Interviewer: We start with an antibody Fv against a bacterial DUF4160 domain-containing protein.

The target sequence is: MPTVLRVGPYRFFFYAGDYDEPPHIHVERESRTAKLWHDPVRLERSGGFSRAETQKIGRLVEQHKASLLRSWDEFFND

The starting design is: VH: EVQLVESGGGLVQPGGSLRLSCAASGFTISDYLIHWVRKAPGKGLEWVARINPRFGVKRYADSVKGRFTISADTSKNTAYLQMNSLRAEDTAVYYCSRFDPDYYIGLDYWGQGTLVTVSS VL: DIQMTQSPSSLSASVGDRVTITCRASQDIDDEFAWYQEKPGKAPKLLIYSASSLYSGVPSRFSGSRSGTDFTLTISSLQPEDFATYYCQQMYSKLWTFGQGTKVEIK

Modelled complex:
């Protein structure tokens, strides 16, 4: 599961086997995880993050959307 | 309680057809990938097919591509495997299983299996 | 297609033995890898996911590790209920594949 981006305590990554789904990003901090879509940016699943933290993560994904989508396209559509 | 129950196995002649069902309870199949895996007598596990019911994506092993069709009916919370042009080497116990695409844990729940026998 | 090559194909061991089973992937698959246990007449059970993470309810005598494309399942002290066939699996490509299996028998 390659790391795409690190921002503060957050690691943003893909699973290489994510062929079956629209562009998304997994986010982890220690034992906490989340999955978010890009179009539009919205939370799919959270494991251990509070609502406030998932809102912060959503803003980070929005801020970095172009870079995250570029990494996705390079990995899955090259 | 998470359960998957396979049905529809039986004895069929080579070249025949059979439809397997995978009835799910305790979870919604559109939140998961549903897989078929088989075990032939004296052989190991072989991945056969998967469906993502939410996005409609289907994948097949080369050994069954063009002969088998996976599908899902989300209103019945059930996946299906249509098996056509059956061969002796398709004889196996067929399992359905689920995979969580959000957490990537693996095939965590399996049904009991249904036996398909392809024989003259 | 990604080939998963298990070794050995079978082994005999005594209760209390340390058992090691290996699986080699034909290419890099990162950690997108799992181990399963299968007993006659029963559905397979997930043991290890993400190469080294213990699935809920699996005894701590089971562990997994990865070195490059080589994956190892270890049973630190074999118990009578551990006689089974063990399968590795990759979840990295579009077409998922299992190893051929390793049968663990009692001496």
């Amino acid at each position: 599961m390659p790391t795409v981006l690190r921002v503060g305590p957050y690691r943003f990554f893909f699973y290489a086997g994510d062929y079956d789904e629209p562009p998304h990003i997994h986010v982890e901090r220690e034992s906490r995880t989340a999955k978010l879509w890009h179009d539009p940016v919205r939370l799919e699943r959270s494991g251990g993050f509070s609502r406030a933290e998932t809102q912060k993560i959503g803003r980070l994904v929005e801020q970095h959307k172009a870079s995250l989508l570029r990494s996705w396209d390079e990995f899955f559509n090259d | 309680e998470v359960q998957l129950v396979e049905s529809g196995g039986g004895l069929v002649q080579p070249g025949g057809s059979l439809r397997l069902s995978c009835a799910a309870s305790g979870f919604t199949i559109s939140d998961y990938l549903i897989h078929w895996v088989r075990k032939a007598p004296g052989k190991g596990l072989e991945w056969v097919a998967r469906i993502n019911p939410r996005f409609g994506v289907k994948r097949y092993a080369d050994s069954v591509k063009g002969r088998f069709t996976i599908s899902a009916d989300t209103s019945k919370n059930t996946a299906y495997l249509q098996m056509n042009s059956l061969r002796a080497e398709d004889t196996a116990v067929y399992y359905c299983s689920r995979f969580d695409p959000d957490y990537y844990i693996g095939l965590d729940y399996w049904g009991q299996g249904t036996l398909v026998t392809v024989s003259s | 297609d990604i080939q998963m090559t298990q070794s050995p194909s079978s082994l005999s061991a005594s209760v209390g033995d340390r058992v090691t089973i290996t699986c080699r992937a034909s290419q890099d698959i990162d950690d997108e890898f799992a181990w399963y246990q299968e007993k006659p007449g029963k559905a397979p059970k997930l043991l290890i996911y993400s190469a080294s993470s213990l699935y809920s309810g699996v005894p701590s005598r089971f562990s997994g590790s990865r070195s490059g494309t080589d994956f190892t399942l270890t049973i630190s002290s074999l118990q009578p209920e551990d006689f089974a066939t063990y399968y590795c699996q990759q979840m990295y490509s579009k077409l998922w594949t299992f190893g051929q299996g390793t049968k663990v028998e009692i001496k």

How does it sit?

Designer: Every structure and binding outcome here is computed, and none is measured. Numbering runs sequentially along each chain, and residues without a VH or VL label belong to the target.

The Fv covers an acidic loop, Tyr15 to Pro22, and neighbouring strands. In CDR-H2, VH Arg50 and VH Arg59 form salt bridges with Asp20, VH Arg54 pairs with Glu44, and VH Phe55 rests against Glu21, Pro22 and Trp37. In CDR-H3, VH Asp102 pairs with Lys35 and Arg45, while VH Tyr104 lies against Tyr15. VL Glu32 hydrogen-bonds to the backbone of Ala16 and Gly17. This is our first baseline.

Interviewer: Is a design with VH Asp102Glu, VH Tyr104Phe, VL Asp30Glu and VL Ser93Asp predicted to bind worse than the baseline?

Designer: Yes, far worse, and no reliable pose emerges. Lengthening VH Asp102 may upset its fit among mixed charges, and phenylalanine lacks the hydroxyl that probably bonds VH Tyr104 to the Gly17 and Asp18 backbone. The VL replacements border Met1 and Tyr19. None can be blamed individually.

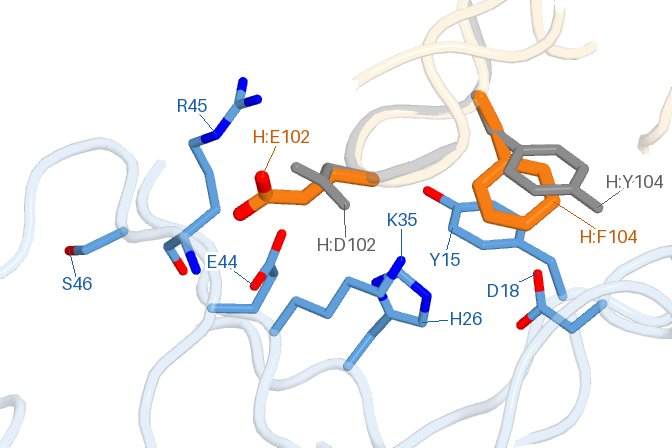
VH Asp102Glu and Tyr104Phe overlaid on the baseline pose near Lys35, Arg45 and Tyr15, with old side chains gray, new ones orange and target residues blue. Each close-up shows one of several predicted models, with close polar atoms joined by dashes; the discussion ignores those that don't recur across predictions.

Interviewer: What would you expect VL Glu32Tyr to do to binding strength?

Designer: Probably weaken it. Tyrosine keeps the contacts with Tyr15 and Ala16 but loses the Gly17 hydrogen bond, and VH Pro101 loses its backbone bond to Lys35. A carboxylate may suit this exposed stretch of backbone better than a bulky ring.

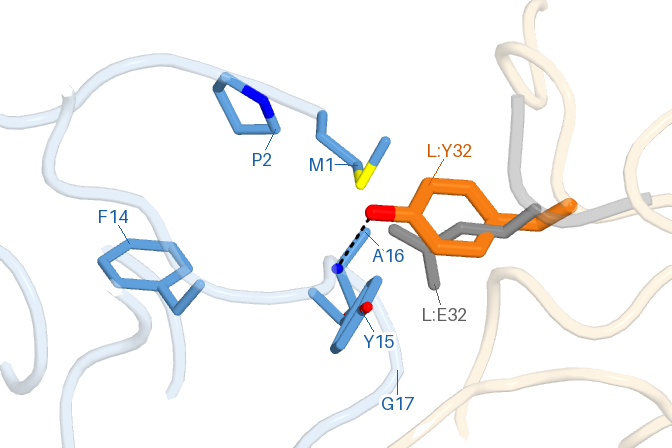
VL Glu32Tyr beside Tyr15, Ala16 and Gly17.

Interviewer: Which way does affinity move with VH Arg50Tyr, VH Asp100Asn, VH Tyr103Glu and VL Glu32Arg?

Designer: Sharply downward in the prediction, with no dependable pose. The charges that paired VH Arg50 with Asp20 and VH Asp100 with Arg45 disappear, as does the ring against Arg45, and VL position 32 reverses charge. Any of these could matter.

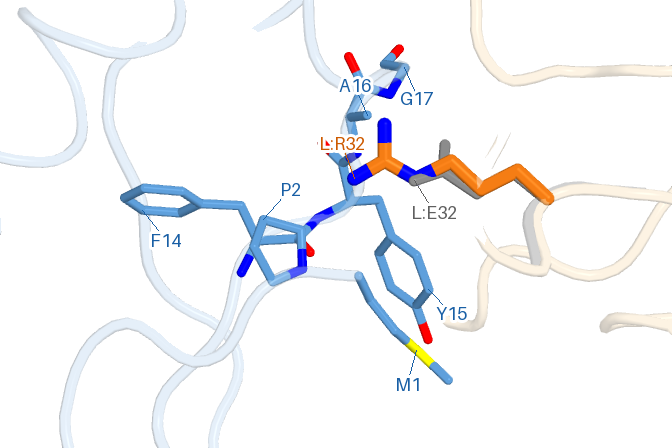
VL Glu32Arg overlaid on the baseline pose near Tyr15, Ala16 and Gly17.

Interviewer: Is the combination of VH Arg50His, VH Phe55Lys, VL Glu32Asp and VL Lys94Phe a worse binder?

Designer: Yes, it is predicted to be much worse, and its placement is uncertain. Histidine is a poor substitute for arginine's charge at Asp20, lysine offers Pro22 and Trp37 no ring, and aspartate may fall short of the target backbone. VL Lys94's contact with Tyr19 is also at stake. These are only possible causes.

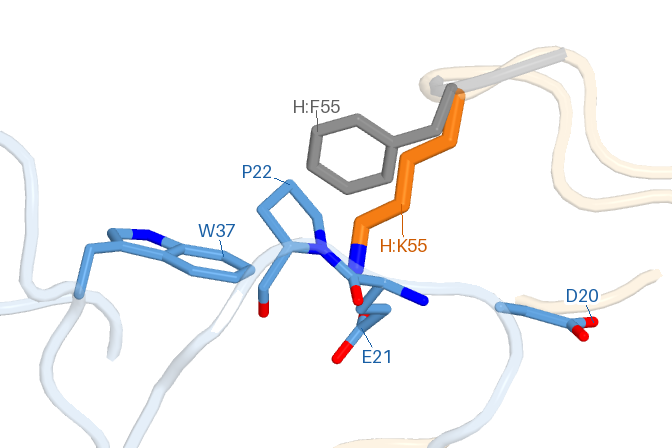
VH Phe55Lys overlaid on the baseline pose near Glu21, Pro22 and Trp37.

Interviewer: What do you expect from VH Tyr104His?

Designer: Probably stronger binding. Histidine stays against Tyr15 and trades tyrosine's bonds to the Gly17 and Asp18 backbone for one to the Asp18 side chain. VH Arg59 also gains a bond to the Tyr19 backbone. A compact polar ring seems to fit well here, and this becomes the baseline.

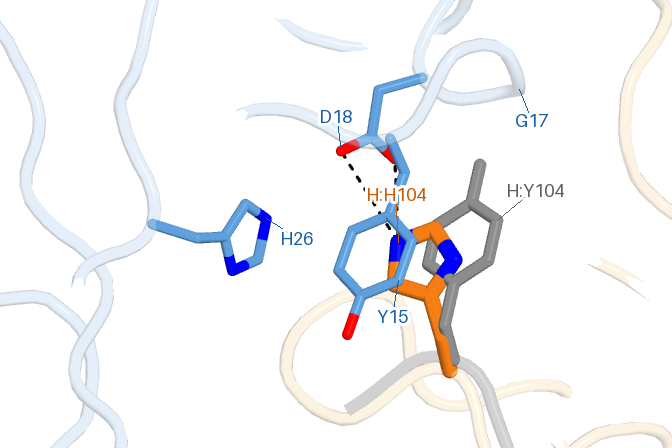
VH Tyr104His among Tyr15, Gly17 and Asp18.

Interviewer: Where does affinity go with VH Leu33Tyr, VH Asn52His, VH Pro53Ile and VL Tyr92Val?

Designer: Upward, as modelled. In CDR-H1, leucine only grazed Asp20, whereas tyrosine presses against it and hydrogen-bonds to it. VH His52 trades asparagine's bond to the Asp20 backbone for contact with Asp20 and a bond to Glu21. VH Ile53 makes no lasting contact, and VL Val92 keeps Ala16 but loses a backbone bond to Gly17. Engaging the acidic side chains plausibly helps, though the credit cannot be divided. All four enter the baseline.

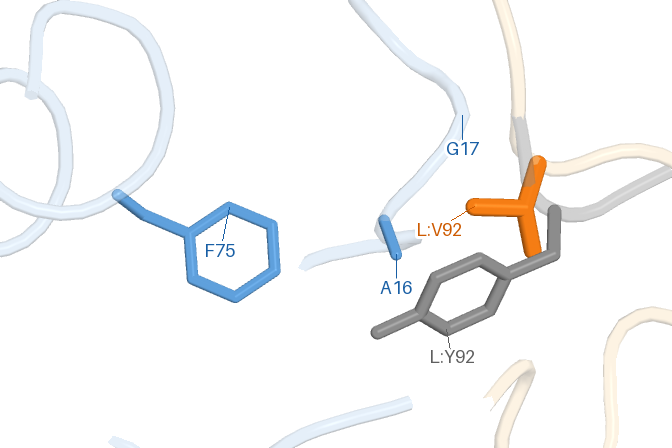
VL Tyr92Val near Ala16 and Gly17.

Interviewer: Does a design with VH Tyr33Arg, VH Val57Ala, VH His104Asn and VL Glu32Arg bind worse?

Designer: Yes, far worse by prediction, although the arginines form new salt bridges with Asp20 and Asp18. VH Ala57 still touches Asp20, but VH Asn104 loses the Asp18 bond and VL Arg32 the Gly17 bond. Adding opposite charges is apparently not enough.

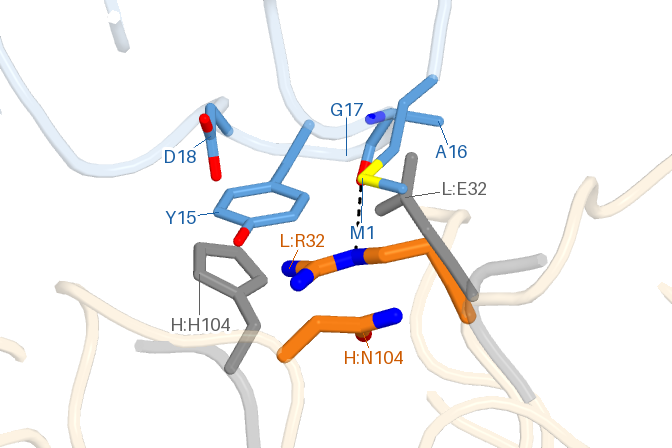
VL Glu32Arg and VH His104Asn around Tyr15, Gly17 and Asp18.

Interviewer: What should VL Lys94Arg do to binding?

Designer: Probably nothing. Either long, positive side chain lies against Tyr19, so the swap changes little locally. VH Asp100 regains a salt bridge with Arg45 without evident benefit, and the baseline keeps lysine.

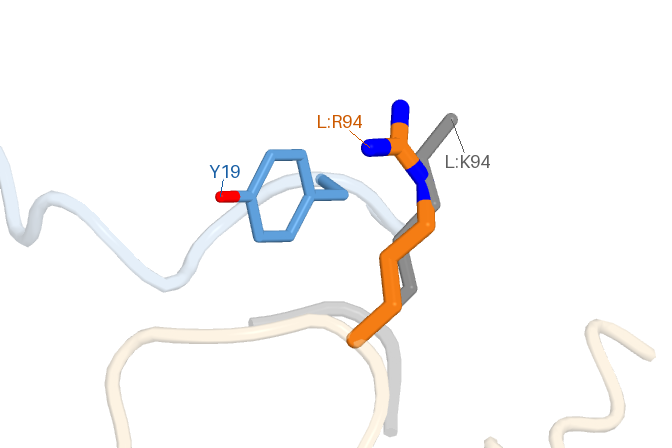
VL Lys94Arg against Tyr19.

Interviewer: Which direction does affinity take with VH His104Tyr?

Designer: Downward, in the model. Tyrosine touches Tyr15 and bonds to both Asp18 and the Gly17 backbone, so the local contacts don't explain the drop. VH Pro101 does lose its bond to Lys35, hinting that the larger ring shifts CDR-H3.

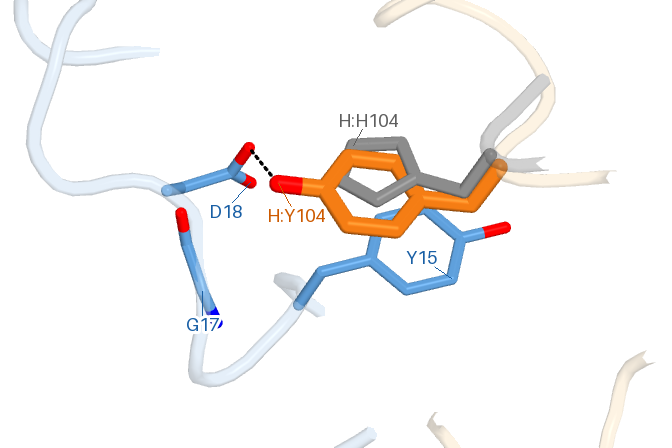
VH His104Tyr beside Tyr15, Gly17 and Asp18.

Interviewer: Is VH Arg59Tyr worse than the baseline?

Designer: Yes, predicted binding is weaker. Tyrosine touches Tyr19 and Asp20 and hydrogen-bonds to the latter, but the salt bridge is gone. Asp20 seems to prefer a charged partner at this position.

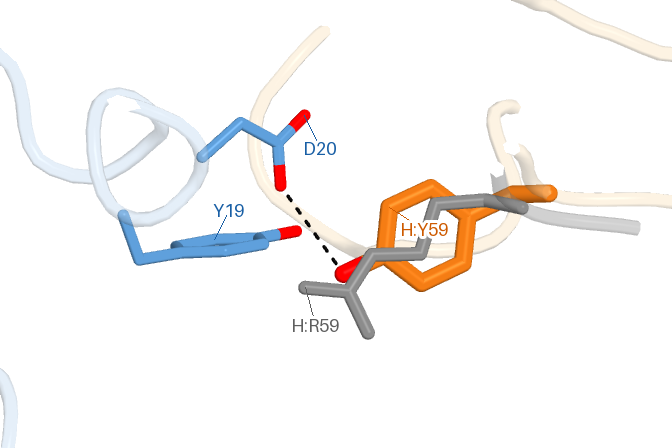
VH Arg59Tyr next to Tyr19 and Asp20.

Interviewer: What would you expect from VH Arg59Tyr together with VH Pro101Arg, VH His104Gln and VL Asp31Ala?

Designer: Probably much weaker binding. VH Tyr59 again gives up the Asp20 salt bridge. VH Arg101 pairs with Glu21 and Glu44, but it sits near the positive Lys35 and removes a proline that may brace the loop. VH Gln104 preserves histidine's contacts, and VL Ala31 touches Met1. Only the first replacement has a cost shown on its own.

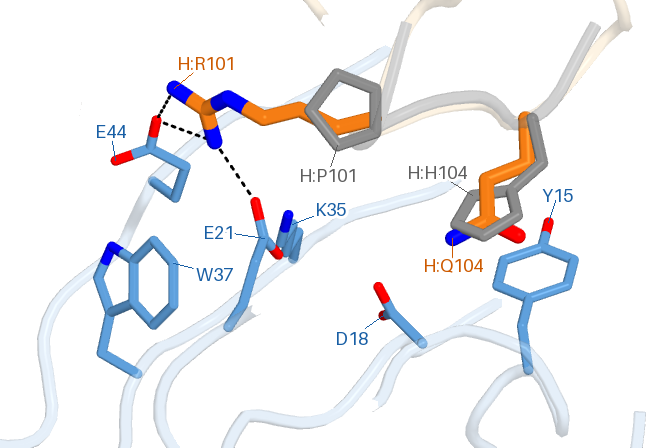
VH Pro101Arg and His104Gln near Glu21, Lys35, Glu44 and Asp18.

Interviewer: How does affinity move with VH Asp102Asn, VH Tyr103Asn, VL Glu32His and VL Ser93Thr?

Designer: The computed affinity falls. VH Asn102 has a hydrogen bond to Lys35 in place of salt bridges, and VH Asn103 leaves Arg45 for a backbone bond to Tyr15. VL Thr93 only brushes Tyr19, as serine did. VL His32 loses the Gly17 bond, echoing tyrosine there, which makes it one suspect.

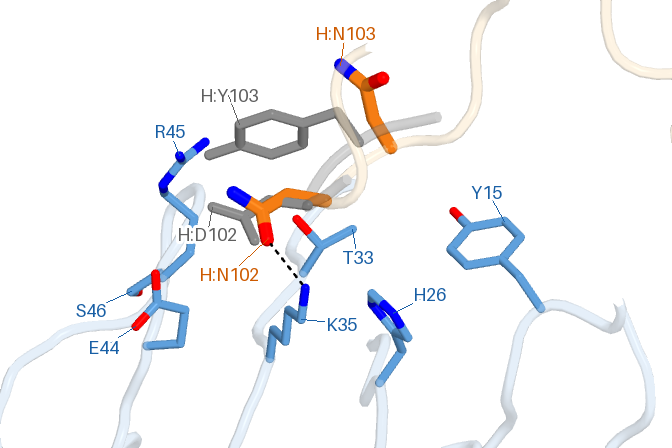
VH Asp102Asn and Tyr103Asn near Lys35, Arg45 and Tyr15.

Interviewer: Does VH Asp102Leu alone make a worse binder?

Designer: No, the prediction is about equivalent. Leucine gives up the salt bridges with Lys35 and Arg45, but escapes the nearby negative Glu21 and Glu44 and nestles against Thr33, Ala34 and Arg45. Those effects may cancel. Aspartate stays in the baseline.

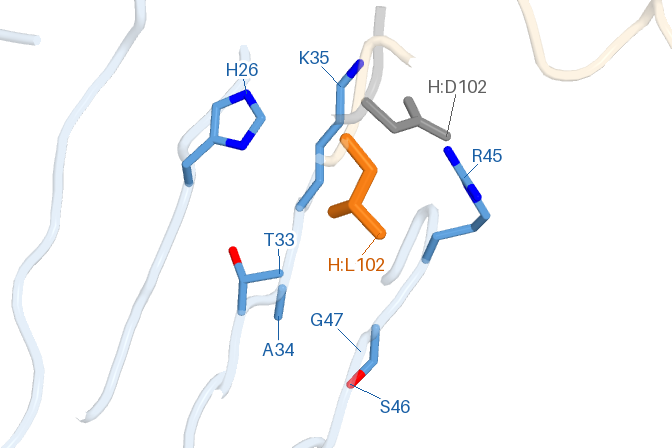
VH Asp102Leu against Thr33, Ala34 and Arg45.

Interviewer: What do you anticipate for VH Arg54Ile, VH Pro101Ala, VH Tyr103Trp and VL Asp31Glu?

Designer: Probably no real change, so the baseline stands. The salt bridge from VH Arg54 to Glu44 goes, as does the bond from VH Tyr33 to Asp20. However, tryptophan spreads from Arg45 onto Thr33, Ala34 and Ser46, which may compensate. VH Ala101 retains the backbone bond to Lys35, and VL Glu31 reaches Met1.

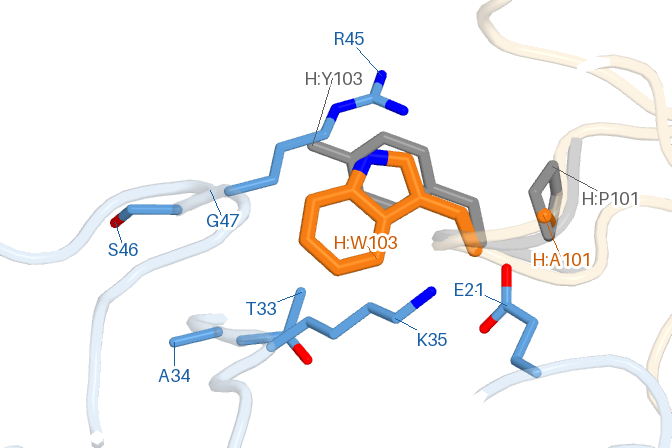
VH Tyr103Trp and Pro101Ala near Thr33, Lys35 and Arg45.

Interviewer: Which way do VH Arg54Lys, VH Phe55Tyr, VH His104Tyr and VL Val92Tyr take affinity?

Designer: Steeply downward, by prediction. Lysine fails to hold Glu44, and VH Tyr55 keeps Pro22 but loses Glu21 and Trp37. The restored tyrosines bond to the Gly17 backbone, yet the bonds from VH Tyr33 to Asp20 and VH Pro101 to Lys35 vanish. VH His104Tyr is unfavorable alone, and the others may add to that.

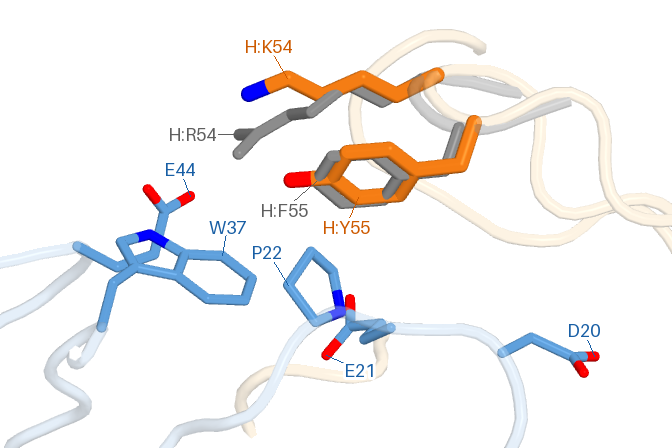
VH Phe55Tyr and Arg54Lys near Pro22, Trp37 and Glu44.

Interviewer: Is VL Asp31Tyr worse at binding?

Designer: No, it is predicted to be level with the baseline and is not kept. Tyrosine lies against Met1, which aspartate hardly reaches. A chain terminus is often mobile, so covering it may earn little.

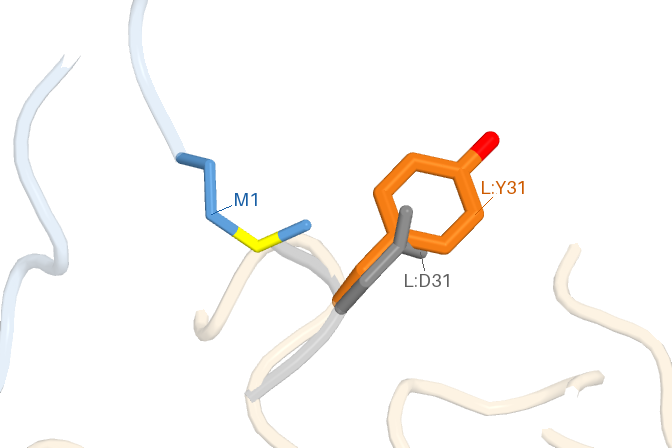
VL Asp31Tyr beside Met1.

Interviewer: What should happen with VH Phe55Tyr, VH Tyr103Ser, VL Asp31Leu and VL Ser93Val?

Designer: Binding probably weakens. VH Tyr55 again loses Glu21 and Trp37, perhaps because its hydroxyl displaces the ring, and the small serine abandons Arg45. VL Leu31 touches Met1, while VL Val93 only skims Tyr19. The lost aromatic contacts are the likelier causes, though neither is isolated.

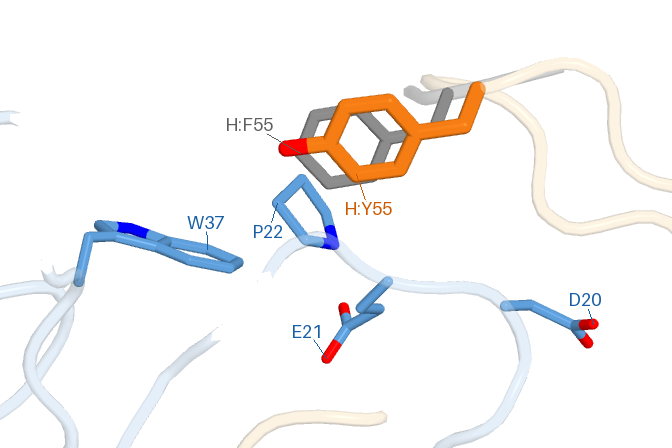
VH Phe55Tyr near Glu21, Pro22 and Trp37.

Interviewer: Where does affinity head with VH Tyr33Phe, VH Pro101Val, VH Tyr103His and VH His104Asp?

Designer: Far downward in the prediction, with no trustworthy pose. Phenylalanine has no hydroxyl for Asp20, and the new aspartate would put a negative charge beside Asp18. The other replacements could disturb CDR-H3 at Lys35 and Arg45, but these explanations remain conjecture.

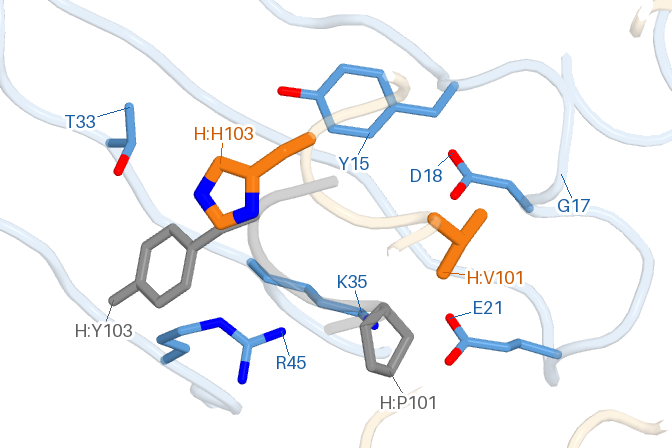
VH Pro101Val and Tyr103His overlaid on the baseline pose near Lys35 and Arg45.

Interviewer: Which design comes out best overall?

Designer: The one carrying VH Leu33Tyr, VH Asn52His, VH Pro53Ile, VH Tyr104His and VL Tyr92Val. It is predicted to bind far better than the start, with a confidently modelled interface.

Its sequence is: VH: EVQLVESGGGLVQPGGSLRLSCAASGFTISDYYIHWVRKAPGKGLEWVARIHIRFGVKRYADSVKGRFTISADTSKNTAYLQMNSLRAEDTAVYYCSRFDPDYHIGLDYWGQGTLVTVSS VL: DIQMTQSPSSLSASVGDRVTITCRASQDIDDEFAWYQEKPGKAPKLLIYSASSLYSGVPSRFSGSRSGTDFTLTISSLQPEDFATYYCQQMVSKLWTFGQGTKVEIK

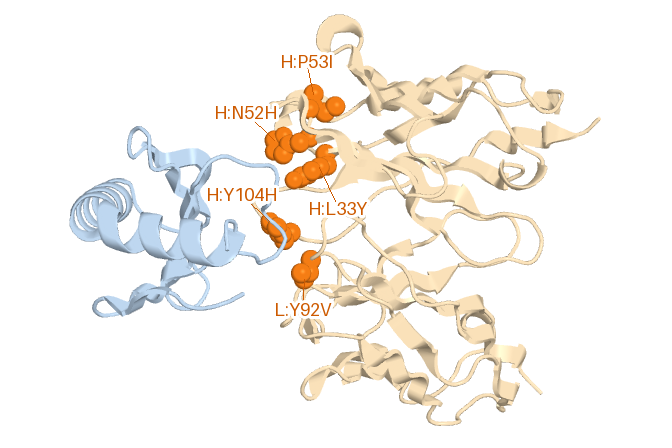
The whole final complex, with the target pale blue, the binder pale orange and side chains that differ from the start as orange spheres.

Interviewer: So what does this target want from a binder?

Designer: The predictions favor surrounding Asp20 and Glu21 with positive charges and hydrogen-bond donors: VH Arg50, VH Arg59, VH Tyr33 and VH His52. They also favor a compact polar ring at VH 104 for Tyr15 and Asp18, and glutamate at VL 32 for the Ala16 and Gly17 backbone. Phenylalanine at VH 55 against Pro22 and Trp37, and a large aromatic at VH 103 against Arg45, look worth keeping. The single-replacement evidence for these preferences is at VH 59, VH 104 and VL 32.

There is latitude for leucine at VH 102, arginine at VL 94 and tyrosine at VL 31, with no predicted gain. Avoid tyrosine at VH 59, VH 104 or VL 32, and be wary of new salt bridges that come at the expense of existing hydrogen bonds or fit.